# Shaping a Minibinder Against a DUF1311 Protein

The target is a DUF1311 domain-containing protein from Burkholderiaceae. Its binding site is mostly helical and combines nonpolar patches with polar and charged side chains, including several arginines.

Target sequence: MRHINFLLSSLCLAVSGSACAATAYSGEFDYMQFQPSATYFSGHTDTEIAHLCKTGEHASNEDLTQCSHREFERVSAQLARKLKAVQSQIERNDKALKDNHAEPLAMPYFAKSDAAWVQYRDSQCYAETYMLGEASERYINFWQCMTSVTRTRIRELDTVLRN

Starting minibinder, 90 residues: MLTNEELKKILDKLAEKLKEIVEEVIGQKDIEETEQFIQYLMKIIRAVAQLPKKHKDVASEFMKKLAVMIMQLRSALDDIEEELDDDDDN

A model of the two together, with the target as the first chain:
């Protein structure tokens, strides 16, 4: 019985350095190694890209991957602006606390919250993506997940700003 | 045993029905309902991704169609949020 497992391990090792273990749609990936979507769409206008991504007409898997990646880049920029606004509000509040000798300050805890949220987003979206197995759509779904979680966070931060 | 042609016929009919629902959801201009339907489409994609390898090409075609529907729903979210931002924040 244990010899079957060794056979499978030996087969993979015997073909390591070949395509057996390295397909474009298998294994772990680091999303930070993706180039900006603008590099992929070089030579196209924003109108052409928006039409391709909205209609999907004649789109390849890579086109749709980069459409989803581009959307995440857009909402990520929105989040960065919201975070700056929230941080400015917290800084003003913490200044008032310092002036009254009040503790604790809020900024260290907001920073921890943001770091934890980033880890949550990345882990959740890797998990949802890896549930697809070796589907050729794994990267499309990864960026769609990243977009969804980020949009939810932006709305949460809007609540903080409105207080 | 389900053939690729039989599966393609089933999935094409399902995609047509989902596209009609997408149009209805877009017309309602409701952020929460739109987000919930996006999550529903993503669940369908995950279920279809588990089909046997002999069906992978038919499954991939269907999953691409749903990915485009998700992109259309996200474009609709942008339009709703743009309308809300037209209210002056000052």
């Amino acid at each position: 019985m244990r010899h079957i497992n060794f056979l499978l391990s030996s087969l993979c090792l015997a073909v390591s350095g070949s395509a057996c273990a390295a397909t474009a749609y298998s294994g772990e990936f680091d999303y930070m190694q993706f180039q900006p979507s603008a590099t992929y769409f070089s030579g196209h206008t924003d109108t052409e890209i928006a039409h391709l991504c909205k209609t999907g007409e004649h789109a390849s898997n890579e086109d749709l991957t980069q459409c989803s990646h581009r959307e995440f880049e857009r909402v990520s920029a929105q989040l960065a602006r919201k975070l700056k606004a929230v941080q400015s509000q917290i800084e003003r509040n913490d200044k008032a606390l310092k002036d009254n000798h009040a503790e604790p300050l809020a900024m260290p805890y907001f920073a921890k919250s943001d770091a934890a949220w980033v880890q949550y987003r990345d882990s959740q979206c890797y998990a949802e993506t890896y549930m697809l197995g070796e589907a050729s759509e794994r990267y499309i779904n990864f960026w769609q997940c990243m977009t969804s979680v980020t949009r939810t966070r932006i709305r949460e931060l809007d609540t903080v700003l409105r207080n | 045993m389900l053939t690729n042609e039989e599966l393609k016929k089933i999935l094409d009919k399902l995609a047509e029905k989902l596209k009609e629902i997408v149009e209805e959801v877009i017309g309602q201009k409701d952020i929460e309902e739109t987000e919930q339907f996006i999550q529903y489409l993503m669940k369908i994609i995950r279920a279809v991704a588990q089909l046997p390898k002999k069906h992978k090409d038919v499954a991939s075609e269907f999953m691409k169609k749903l990915a485009v529907m998700i992109m259309q729903l996200r474009s609709a979210l942008d339009d709703i949020e743009e309308e809300l931002d037209d209210d002056d924040d000052n």

All structures and binding changes described here are computed predictions, not experimental observations. Each variant is made from the running best, initially the starting design, and compared with it.

## Helix 2 and the charged contacts of helix 3

The first variant combines R46Y and A49L in binder helix 2. R46 forms a salt bridge with target E128 and lies against target M131 and L132, while A49 also rests on L132. Per the model, the pair probably lowers affinity sharply. No reliable bound structure emerges, so a lost salt bridge and crowding by leucine are only possible explanations.

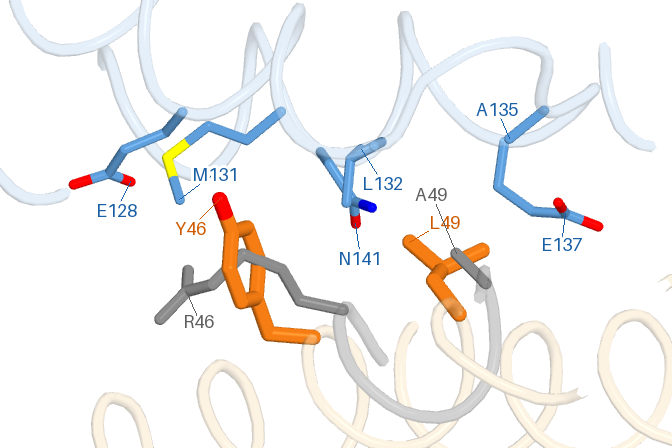
R46Y and A49L near target E128, M131 and L132, with old side chains in gray, new ones in orange and target residues in blue. Each close-up shows one of several predicted models, with close polar atoms joined by dashes; the text goes by what most predictions agree on, which may be fewer bonds.

A49L alone enlarges the alanine that meets target L132 and leaves binder R46 in place. Owing to this edit, the complex is predicted to weaken. The binding arrangement is again uncertain, but leucine may need more room than this position offers. The larger loss in the double variant suggests that R46Y adds harm of its own.

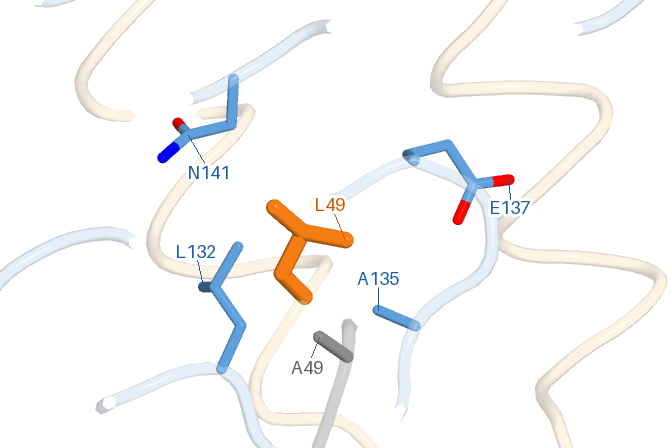
A49L beside target L132, A135, E137 and N141.

E35S and D78N remove two binder acids. E35 pairs with target R155, while D78, in helix 3, pairs with target R74 and R151 but lies near the like-charged target E71. Carrying both edits, the binder forms a weaker predicted interaction than the running best. S35 only grazes R155, N78 hydrogen-bonds to all three former neighbors, and binder M42 loses its packing against target Q144. Lost charge pairing may be responsible, though the edits cannot be judged separately.

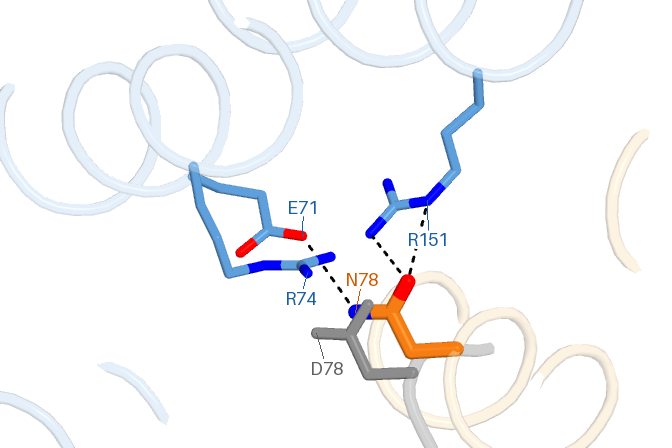
D78N among target E71, R74 and R151.

Q39E places an acid in helix 2 where glutamine brushes target S148. It appears to have little effect on predicted binding and is not kept. E39 finds no lasting partner on the target, and a new salt bridge between binder E35 and target R151 brings no evident benefit.

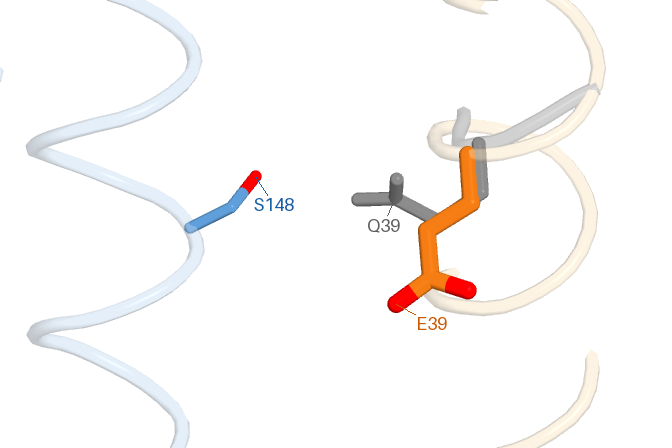
Q39E near target S148.

## The middle and margins of the two-helix face

M42Q and K64E alter both contact helices. Binder M42 lies against target Q144 and C145, and binder K64 against target N61 and L64. Together, the edits greatly lower computed affinity, and the model cannot place the binder with confidence. Making a nonpolar contact polar could be costly, as could exchanging the long lysine for a shorter acid.

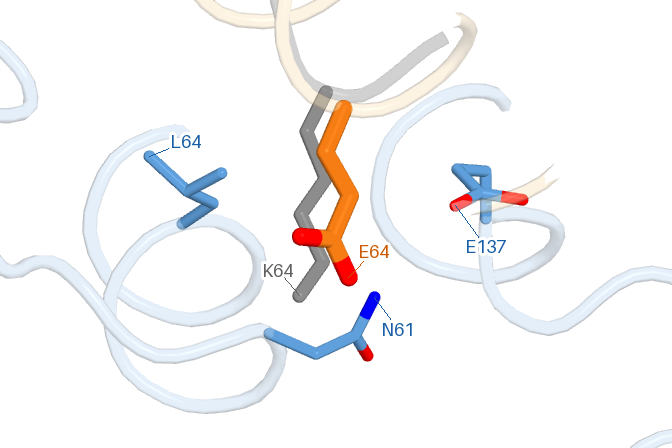
K64E with target N61, L64 and E137.

I45V trims one carbon from a helix 2 residue in light contact with target L132 and N141. The predicted call is no real difference, so isoleucine stays. Valine keeps the same marginal contacts, suggesting that the extra carbon does little at the interface.

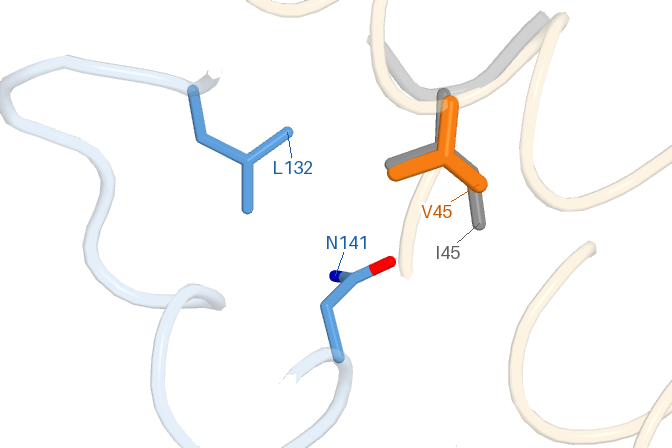
I45V beside target L132 and N141.

D78E and E81D lengthen one helix 3 acid and shorten another. Binder D78 bridges to target R74 and R151, and binder E81 to target R151 and R155. Per the model, the pair probably does not alter affinity, and it is set aside. E78 keeps only the bridge to target R74 and remains near target E71, while D81 keeps only R151. Binder E35 gains a bridge to R151, which may offset the losses.

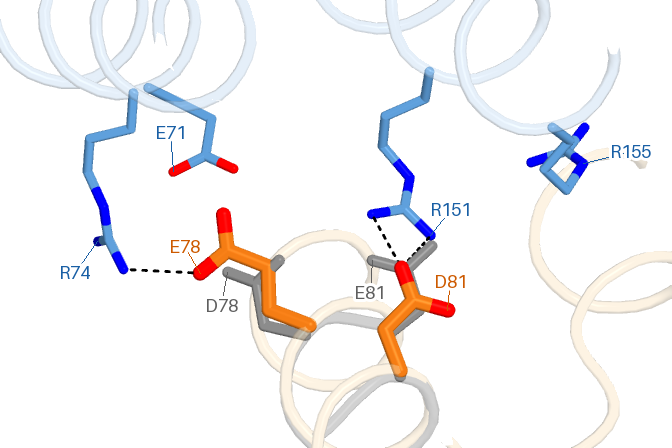
D78E and E81D with target E71, R74, R151 and R155.

I31L changes the branching of a helix 2 side chain that rests on target R155. With this edit, the modelled complex stays about as stable as before, and isoleucine is retained. Leucine makes no persistent target contact, so this particular packing seems dispensable.

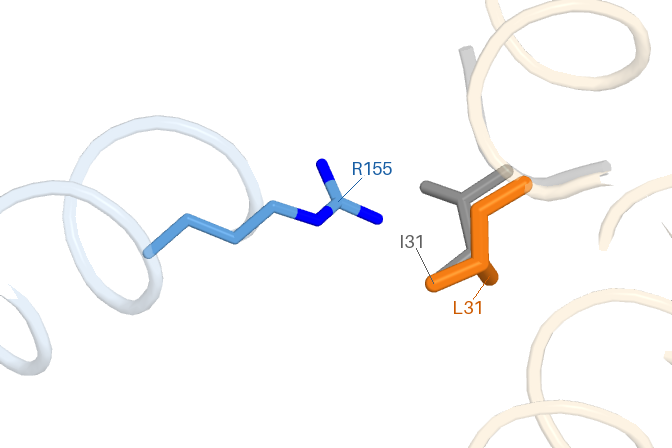
I31L near target R155.

L77Y introduces an aromatic ring where a helix 3 leucine leans on target R151. Carrying it, the binder forms a predicted interaction that roughly matches the running best, which remains unchanged. Tyrosine still meets R151, but binder E35 and E81 both lose their salt bridges to target R155. Either those bridges contribute little or the ring compensates for them.

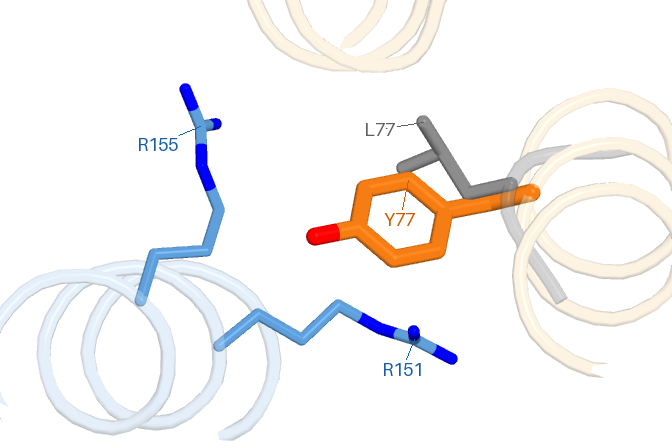
L77Y beside target R151 and R155.

E35R reverses the charge of the binder glutamate that lies against target R155 and pairs with it. The edit appears to impair predicted binding. There is no dependable structure to inspect, but an arginine facing target R151 and R155 would plausibly be repelled, a greater penalty than simply losing a bridge.

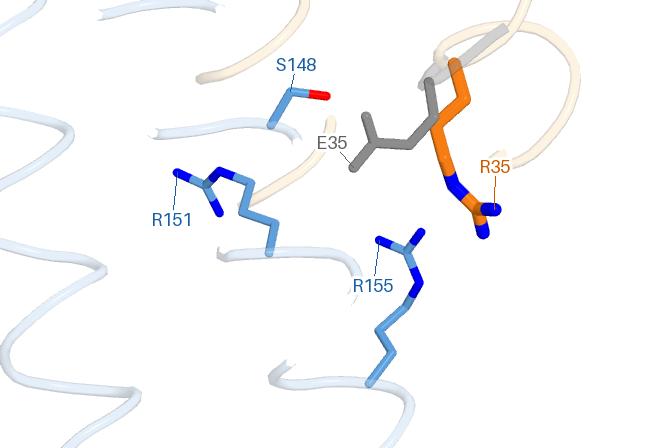
E35R with target S148, R151 and R155.

Q39V and M71R replace the binder glutamine that skims target S148 and the helix 3 methionine that nestles against target L64 and C67. The predicted call is much worse, with no well-defined complex. Forcing a charge onto that nonpolar patch is a likely cause, although a contribution from Q39V cannot be excluded.

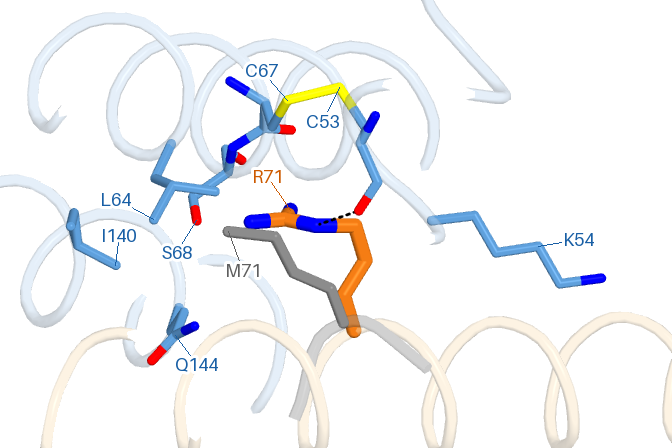
M71R among target residues including L64, C67, I140 and Q144.

## Around the target's arginines

K19Q and D78S are made together, still on the starting design. Binder K19, in helix 1, has no sustained target contact, while binder D78 pairs with target R74 and R151 close to target E71. Per the model, the pair probably boosts affinity, and it becomes the running best.

Q19 stays off the interface, and S78 only brushes target R74. Binder E35 gains a bridge to target R151, and binder R74 settles against target E71. Binder I31 loses its packing and E81 its bridge with target R155, and binder K64 stops packing against target N61. Relief of repulsion from E71 could explain the gain, but neither edit is tested alone.

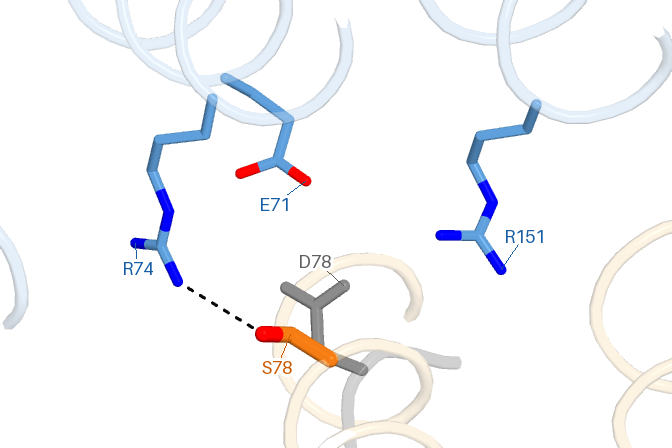
D78S with target E71, R74 and R151.

R74K changes the binder's own R74, in helix 3. This arginine lies against target E71, T147, S148 and the like-charged R151, and hydrogen-bonds to S148. Owing to the edit, the predicted complex weakens greatly, and its geometry becomes uncertain. Lysine may retain the repulsion from R151 while giving up the broad contacts of arginine's flat tip.

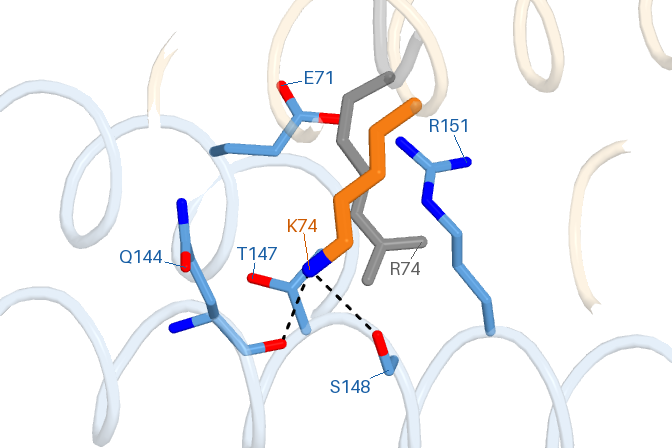
Binder R74K among target E71, Q144, T147, S148 and R151.

I31A shrinks a binder isoleucine that now only grazes target R155. Carrying it, the binder is expected to interact more weakly than the running best. Alanine has no stable target contact, but neither did the tolerated leucine, so the contacts do not explain the loss. A larger nonpolar residue may help support the binder's fold.

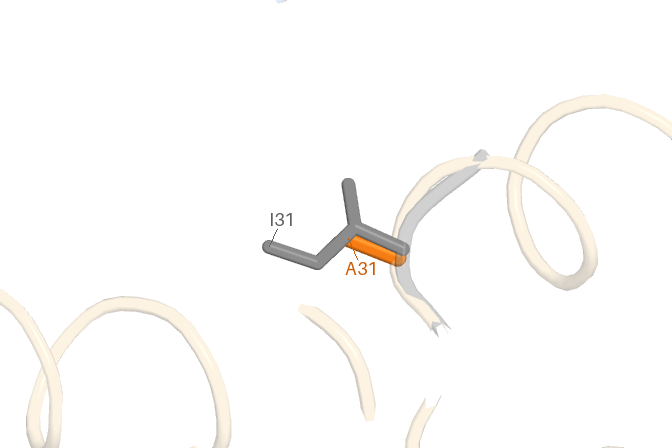
I31A, with the old binder laid onto the new pose and no target residue close enough to be drawn.

I31K and Q72E put a charge at that same position and another in helix 3, where Q72 rests against target K54 and hydrogen-bonds to its backbone. The pair appears to impair modelled binding. K31 finds no steady partner, E72 scarcely reaches K54, and binder V68 and R74 lose their packing against target T55 and E71, respectively. Glutamate cannot donate a hydrogen bond as glutamine can, which may matter, but so may the loss of isoleucine.

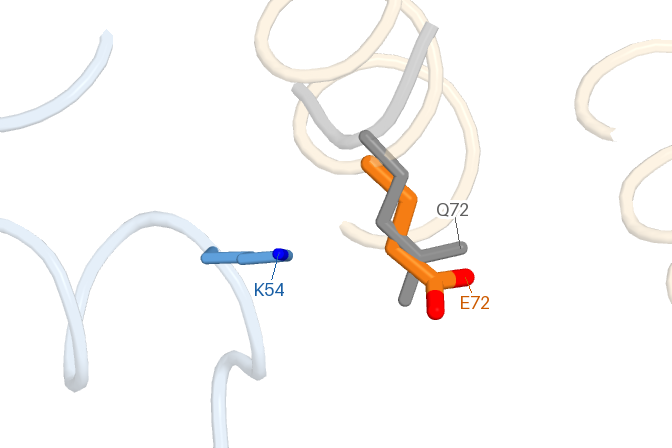
Q72E beside target K54.

## Along helix 3

R74Q substitutes a neutral amide for the binder arginine that contacts target E71, T147, S148 and R151. This edit raises predicted affinity by a large margin and is carried forward. Q74 fits against target E71, Q144 and T147, hydrogen-bonds to the backbone of Q144, and uses its own backbone to bond with R151.

Nearby, binder S75 gains a hydrogen bond to target R74, and binder S78 bonds to target E71 and R151. Binder E35 loses its bridge to R151, while M42 and V68 lose packing against target C145 and T55, respectively. Glutamine probably removes the repulsion from R151 while preserving a close polar fit, which would explain the contrast with lysine.

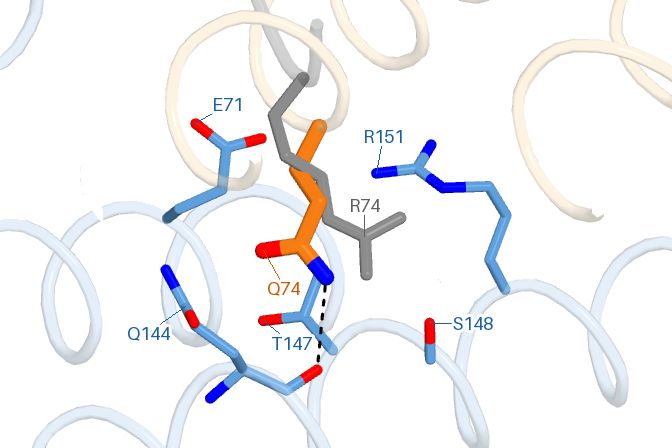
Binder R74Q among target E71, Q144, T147, S148 and R151.

L77A cuts back the binder leucine lying against target R151. The predicted call is better, and the edit joins the running best. Alanine hardly reaches R151, but binder I31 now packs there, and binder V68 shifts from target L64 to T55. The hydrogen bonds from the binder's Q74 backbone to target R151 and from binder S75 to target R74 are lost. Since tyrosine was tolerated earlier, bulk is not clearly harmful in itself; alanine may simply let this version of the interface settle more favorably.

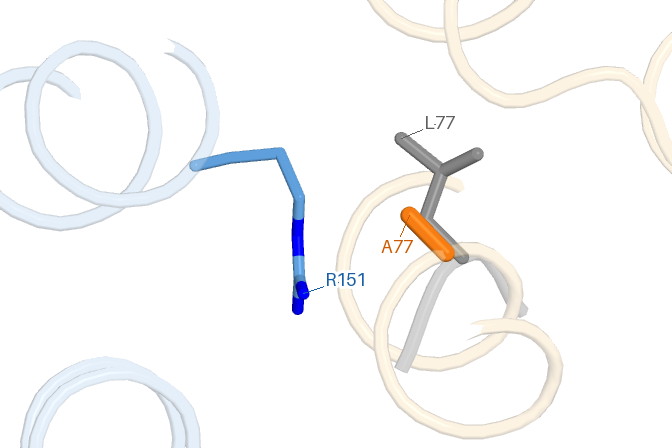
L77A near target R151.

S60H places a ring where the binder serine hydrogen-bonds to target S136 and E137. Per the model, it probably leaves affinity about the same, so serine stays. Histidine keeps the bond to E137 and lies against target A135 and E137, perhaps making up for the lost bond to S136.

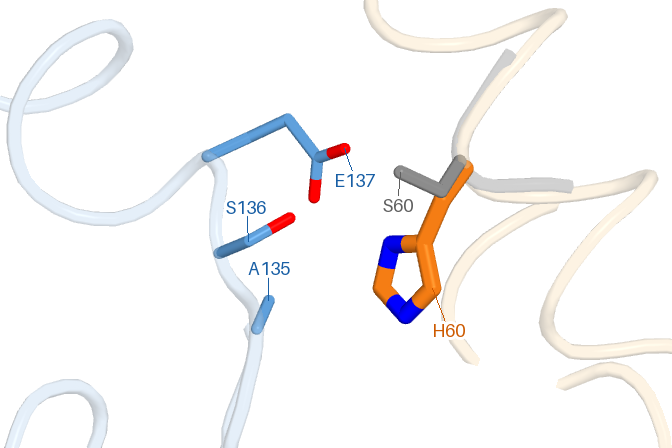
S60H with target A135, S136 and E137.

## The interface as a whole

The best design overall carries K19Q, R74Q, L77A and D78S, and is predicted to bind far better than the start, with a confidently modelled interface.

Final sequence: MLTNEELKKILDKLAEKLQEIVEEVIGQKDIEETEQFIQYLMKIIRAVAQLPKKHKDVASEFMKKLAVMIMQLQSAASDIEEELDDDDDN

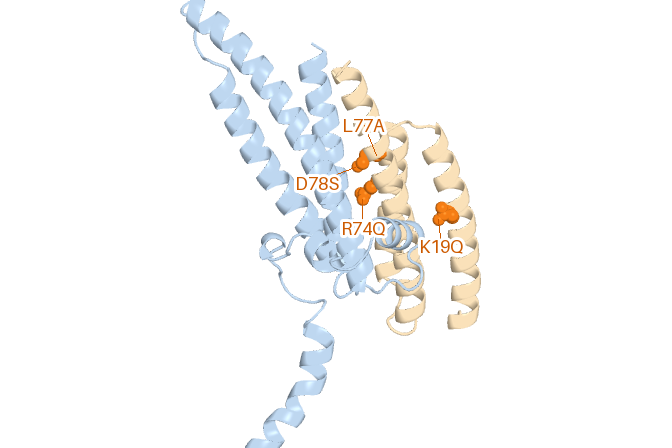
The final complex, with the target in pale blue, the binder in pale orange and side chains that differ from the start as orange spheres.

The predictions favor neutral, compact side chains where binder helix 3 passes target E71 and R151. Glutamine at binder position 74 has the strongest support, followed by alanine at 77; serine at 78 fits the pattern but was tested only alongside K19Q. Farther along the helix, binder acids D79, E81, E82 and D85 pair with the target's basic R74, R81, K82 and R151.

Elsewhere, the favored binder keeps M42 and M71 for packing, K64 beside target N61 and L64, R46 for its bridge to target E128, and Q72 for its bond to the target backbone, although the evidence for these comes from paired edits. Binder position 49 favors a small residue and position 31 a sizable nonpolar one. The predictions argue against a positive charge at binder positions 35 and 74, both near the target's arginines, and probably at 71, which faces a nonpolar patch.